# Minibinder mutations against a bacterial DUF2442 domain-containing protein

Target sequence: MKWIVEIINKEPYKITCKWNDNHINTVDLYSFILEKSKNVDNSYSQLINKDRFLQVKCDGSTLYWENGIKYQDIDGTLKPGPLDIAPELLYEMSIK

Starting binder sequence: SREILEAVAIRAAEYIKNGKYDDAFELLALYSGDEEEAKEVVEHAKKPSNLGKIIKILEWFLFQ

The site on the DUF2442 protein consisted mostly of loops, around Met1 and Trp3, Asp59 to Thr62, and Asp84 to Pro87. The 64-residue binder met it with helices 3 and 4. All structures and outcomes here were computed, so experiments might show different effects.

Each variant was compared with the baseline, the best design up to that point.

## H44W

Binder His44, in helix 3, lay against target Trp3 and hydrogen-bonded to Ser61. Predicted binding after H44W was reduced. The variant could not be placed reliably, but tryptophan may have been too bulky to preserve histidine's hydrogen bond.

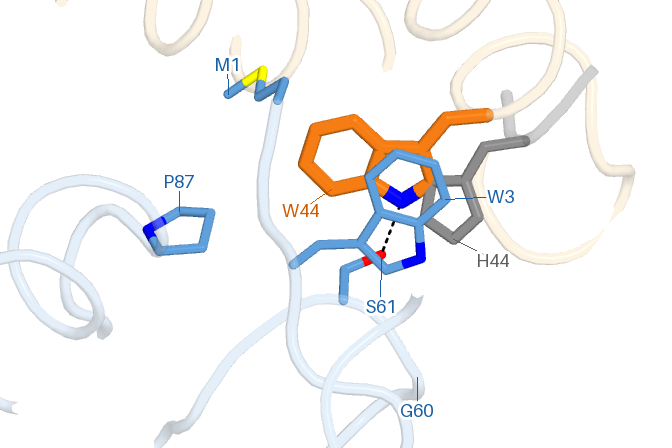
H44W, with the old side chain in gray, the new one in orange, and target residues including Trp3 and Ser61 in blue. In every panel, a dashed line is a polar contact in that particular model; the description keeps to bonds found in a majority of the models.

## K53I

Binder Lys53, in helix 4, rested on target Asp59, forming a salt bridge and a hydrogen bond to its backbone. K53I greatly destabilized the modelled complex. No dependable pose emerged, though the loss of those polar interactions, which isoleucine cannot make, was a plausible cause.

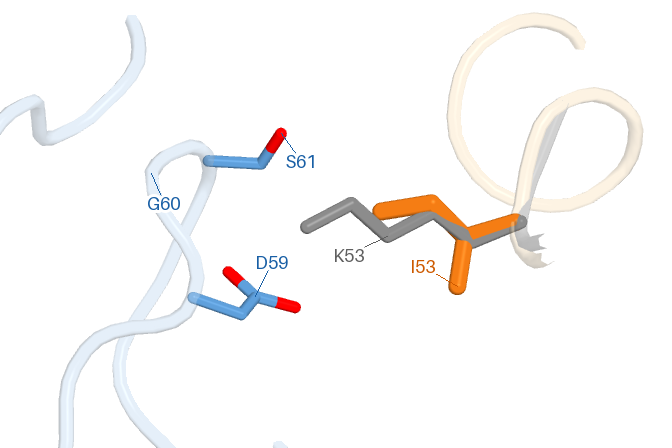
K53I laid onto the earlier pose, beside target Asp59, Gly60 and Ser61.

## P48K

Binder Pro48 sat in a loop and had no consistent contact with the target. When P48K was introduced, the computed verdict was improvement, and the mutation entered the baseline.

Lys48 hydrogen-bonded to the backbone of target Asp59, suggesting that a long, flexible donor bridged a gap that proline could not. Binder Trp60 also gained contact with target Asp84, while binder Gln64 left target Glu88.

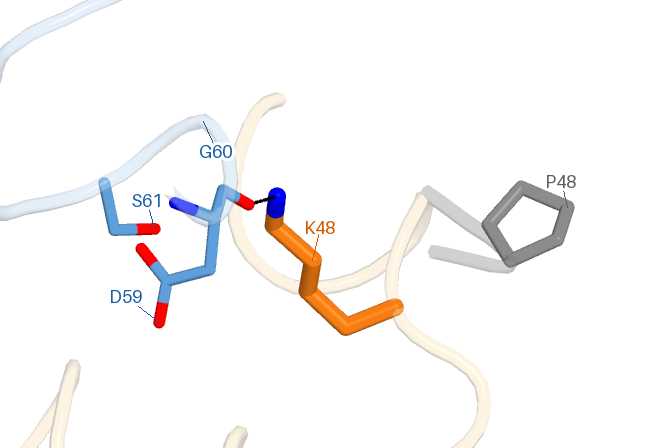
P48K near target Asp59, Gly60 and Ser61, with the old binder laid onto the new pose.

## H44F

In this baseline, binder His44 lay against target Trp3 and hydrogen-bonded to both Trp3 and Ser61. With H44F, the binder was predicted to bind much less tightly.

Phe44 touched the same residues without hydrogen bonds. Binder Lys53 gained a bond to target Ser61, but binder Glu40 and Val41 lost their packing against target Trp3 and Met1, respectively. An aromatic ring apparently was not enough without histidine's nitrogens.

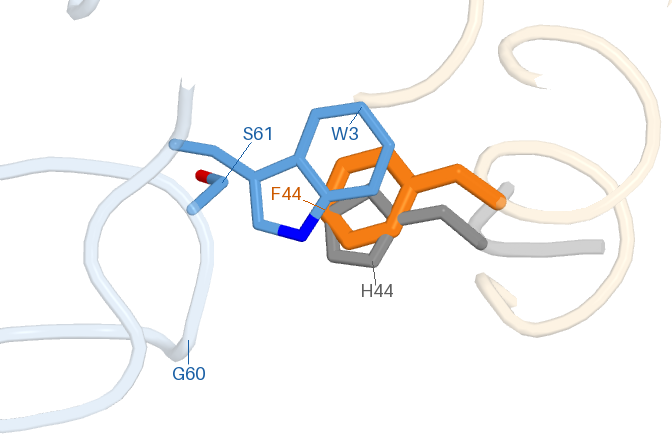
H44F beside target Trp3, Gly60 and Ser61.

## H44M

H44M put a flexible, nonpolar chain in place of the binder histidine that bonded to target Trp3 and Ser61. Binding dropped, according to the model.

Met44 packed against both residues, and nearby contacts shifted: target Trp3 traded binder Glu40 for Val41 and Ile57, while target Met1 traded binder Val41 for Gln64. Packing again seemed a poor substitute for hydrogen bonds.

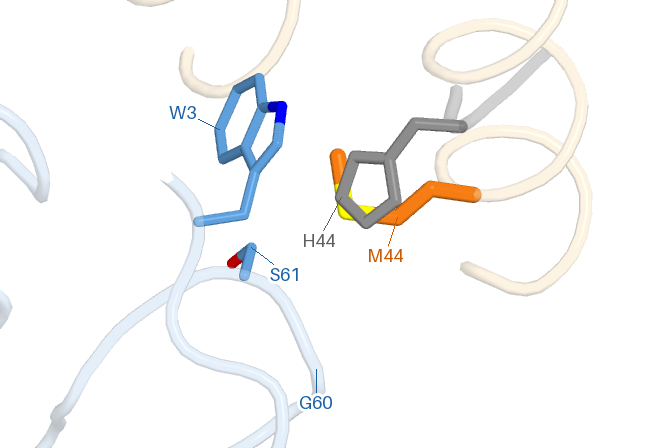
H44M beside target Trp3, Gly60 and Ser61.

## H44D and F61R

This variant changed binder His44, the partner of target Trp3 and Ser61, and binder Phe61, which leaned on target Met1 from helix 4. Predicted binding under H44D and F61R was severely impaired.

The pose was uncertain. Placing charges where rings had packed against hydrophobic groups may have been costly, but the mutations' effects could not be separated.

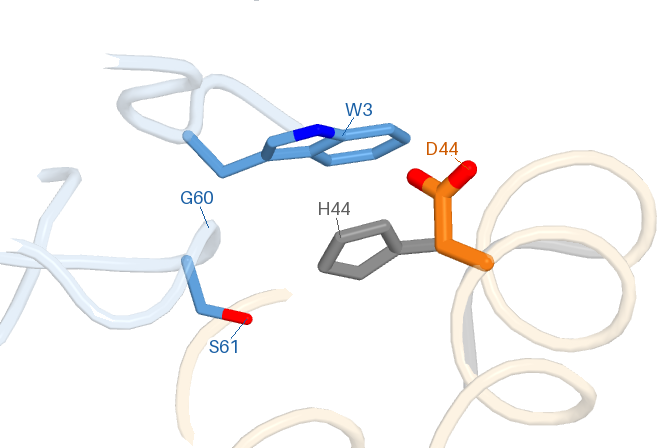
H44D laid onto the earlier pose, near target Trp3, Gly60 and Ser61.

## R2Y

Binder Arg2, in helix 1, made no lasting contact with the target. Computed binding after R2Y was essentially unchanged, and the baseline kept arginine. Tyr2 did not engage the target either, which probably explained the result.

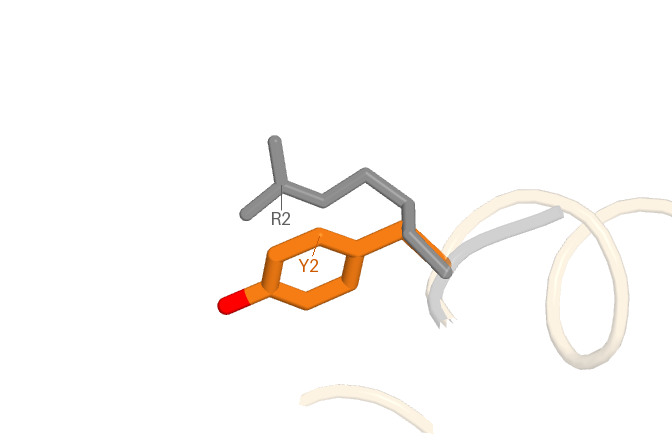
R2Y, with no target residue close enough to draw.

## I57D

Binder Ile57, in helix 4, rested against target Ser61. I57D stabilized the predicted complex and was carried forward with P48K.

Asp57 hydrogen-bonded to target Ser61 and packed against Trp3. A short carboxylate likely suited the serine better than a hydrocarbon did. Binder Lys48 also gained a salt bridge to target Asp59 and a hydrogen bond to Ser61. Binder Gln64 replaced Val41 against target Met1, and binder Glu40 stopped packing against target Trp3.

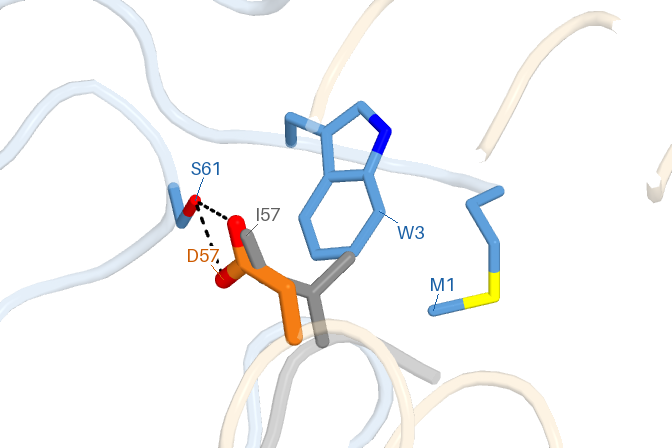
I57D among target Met1, Trp3 and Ser61.

## E37I and K56Y

Binder Glu37, in helix 3, hydrogen-bonded to the backbone of target Met1, and binder Lys56, in helix 4, formed a salt bridge with target Asp84. When E37I and K56Y were introduced, the modelled verdict was strong impairment.

No trustworthy pose was found. Isoleucine's side chain cannot hydrogen-bond and tyrosine lacks lysine's charge, so either mutation or both could have been responsible.

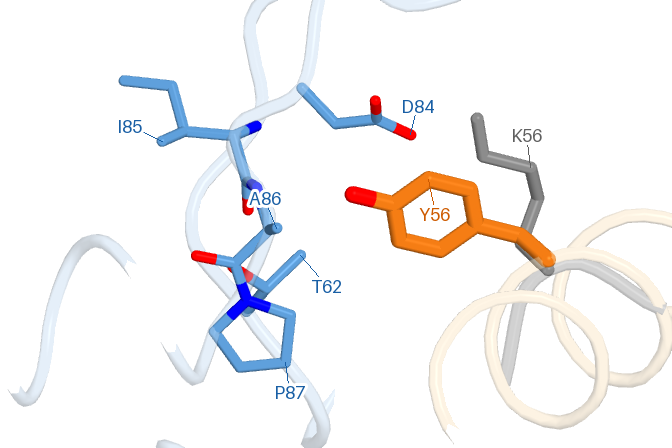
K56Y laid onto the earlier pose, near target Thr62 and Asp84 to Pro87.

## L30E

Binder Leu30, in helix 2, had no regular partner on the target. With L30E, the binder was expected to bind about as tightly, and the mutation was not kept. Glu30 also stayed out of the interface, where its charge presumably mattered little.

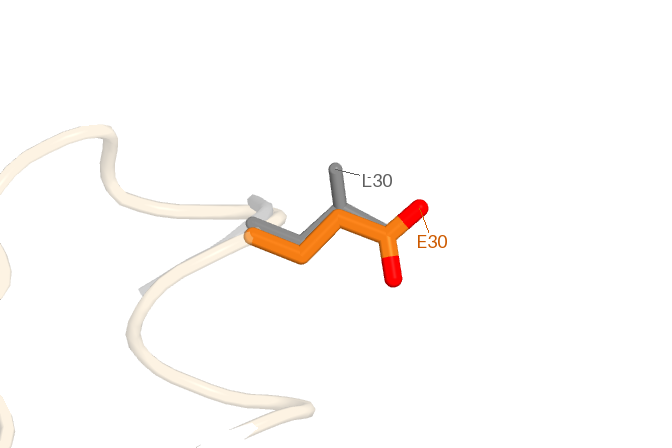
L30E, with no target residue within drawing range.

## D57Y

D57Y replaced the binder aspartate that touched target Trp3 and hydrogen-bonded to Ser61. Binding fell sharply in the model. Tyr57's contacts could not be assigned with confidence, but its large ring may not have fitted a space that had accepted isoleucine and aspartate.

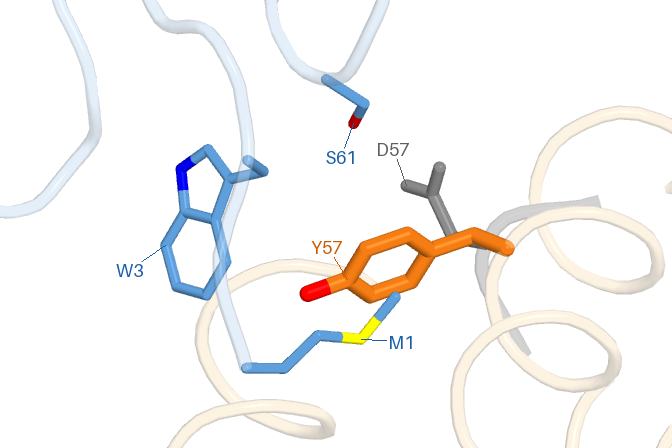
D57Y near target Met1, Trp3 and Ser61.

## A9V and N50E

Neither binder Ala9, in helix 1, nor binder Asn50, in a loop, touched the target consistently. Predicted binding under A9V and N50E was improved, and both joined the baseline.

The new side chains found no stable target partners either. Binder Trp60 gained packing against target Trp3 and Ile85, while binder Lys48 and Lys53 lost their salt bridges to target Asp59, and Lys53 its packing there. The binder may have settled differently, but the contacts did not reveal why, or which mutation mattered.

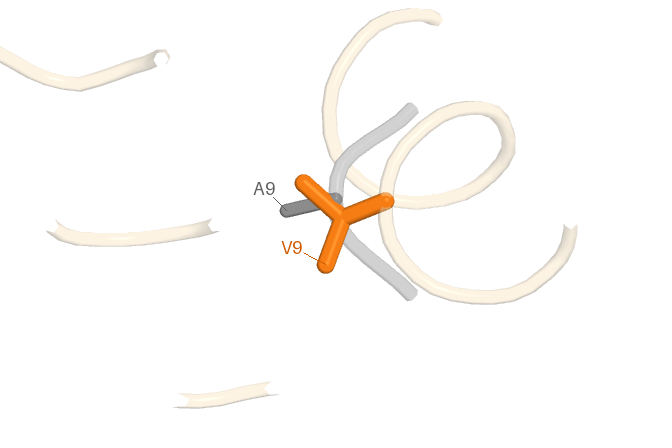
A9V, with no target residue near enough to show.

## E37I and K56L

Binder Glu37 now lay against target Met1 as well as bonding to its backbone, and binder Lys56 still paired with target Asp84. Computed binding after E37I and K56L was greatly reduced.

The binder's placement was unreliable. Removing the polar anchors was the likely cause, although E37I was also present alongside K56Y, so the separate importance of Lys56 remained unknown.

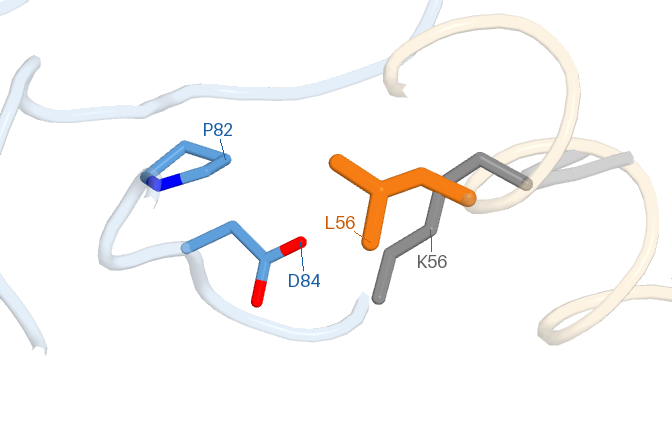
K56L near target Pro82 and Asp84.

## D57Y with Val9 and Glu50 in place

In the updated baseline, binder Asp57 still contacted target Trp3 and hydrogen-bonded to Ser61. D57Y again strongly destabilized the modelled complex. The pose remained unresolved, suggesting that the mutations elsewhere had not made room for tyrosine.

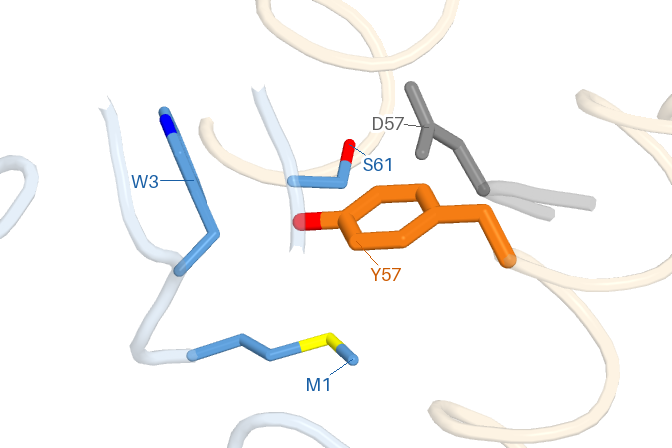
D57Y beside target Met1, Trp3 and Ser61.

## E37R and D57Y

Binder Glu37 held target Met1, while binder Asp57 engaged target Trp3 and Ser61. When E37R and D57Y were introduced, the predicted verdict was severe impairment.

No convincing pose was obtained. Because D57Y alone had caused a large predicted loss, this variant said little about reversing the charge at position 37.

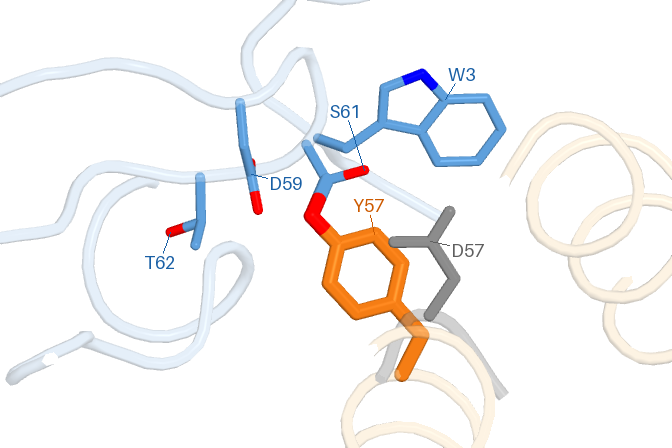
D57Y in the double mutant, near target Trp3, Asp59, Ser61 and Thr62.

## E40K

Binder Glu40, in helix 3, hydrogen-bonded to target Trp3 in this baseline. With E40K, the modelled binder appeared to bind less tightly.

Lys40 made no persistent target contact, although binder Lys48 gained packing against target Gly60, and binder Lys53 against target Asp59. Glutamate probably served as a hydrogen-bond acceptor for the tryptophan, a role that lysine's charged amine cannot fill.

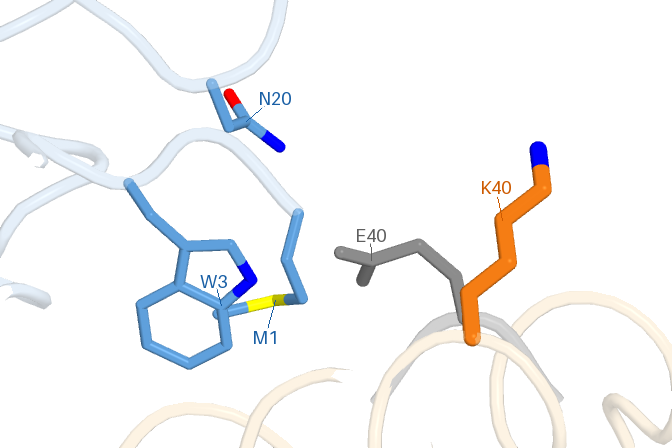
E40K near target Met1, Trp3 and Asn20.

## V41H

V41H changed a valine in binder helix 3 that only grazed target Met1 and Trp3. Binding dropped steeply, according to the model. Without a reliable pose the cause was unclear, but a larger, polar ring may have crowded this hydrophobic spot.

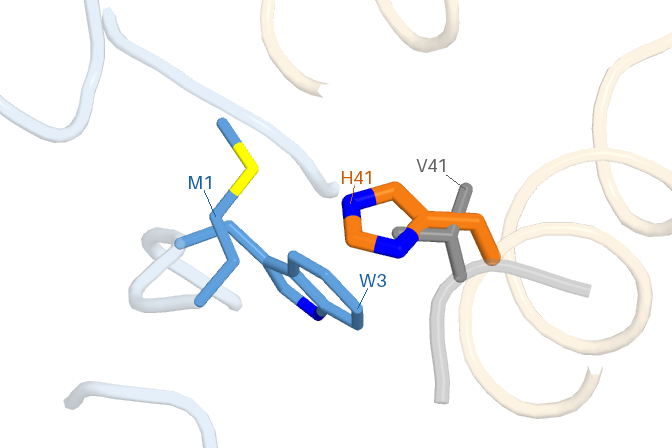
V41H beside target Met1 and Trp3.

## The design with A9V, P48K, N50E and I57D

The best design carried A9V, P48K, N50E and I57D. Its predicted binding was far better than that of the starting binder, and its interface was modelled with confidence.

Final binder sequence: SREILEAVVIRAAEYIKNGKYDDAFELLALYSGDEEEAKEVVEHAKKKSELGKIIKDLEWFLFQ

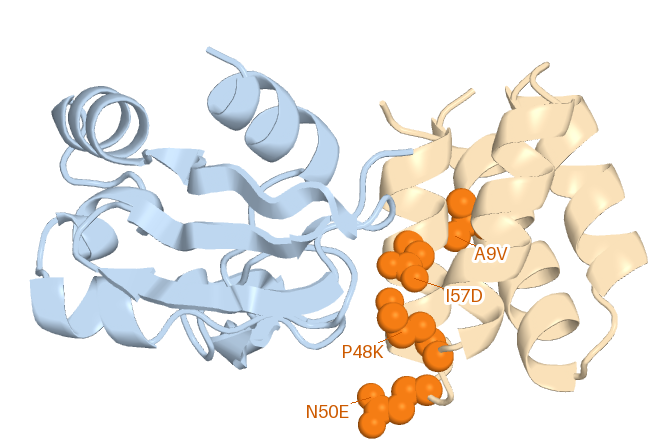
The final complex, with the target in pale blue, the binder in pale orange and the mutated side chains as orange spheres.

## What the predictions favored

The predictions favored polar partners around target Ser61, supplied by binder His44, Lys48 and Asp57. His44 and Asp57 also packed against target Trp3, which hydrogen-bonded to binder Glu40. Aromatic side chains provided broad packing: binder Trp60 covered target Trp3, Thr62 and Asp84 to Pro87, and binder Phe61 met target Met1. Binder Glu37 bonded to the backbone of that methionine, and binder Lys56 paired with target Asp84. Positions 37, 56, 60 and 61 were never changed alone, so their individual roles were inferred mainly from contacts.

On the binder, the predictions argued against nonpolar or larger aromatic replacements for His44, tyrosine at 57, histidine at 41, lysine at 40, and hydrophobic residues at 37 and 56 together. Isoleucine at 53 was also strongly disfavored in the starting design, although Lys53 was not among the final contacts. Overall, the modelled target preferred a binder that answered its exposed polar groups with hydrogen bonds and avoided extra bulk beside Trp3 and Ser61.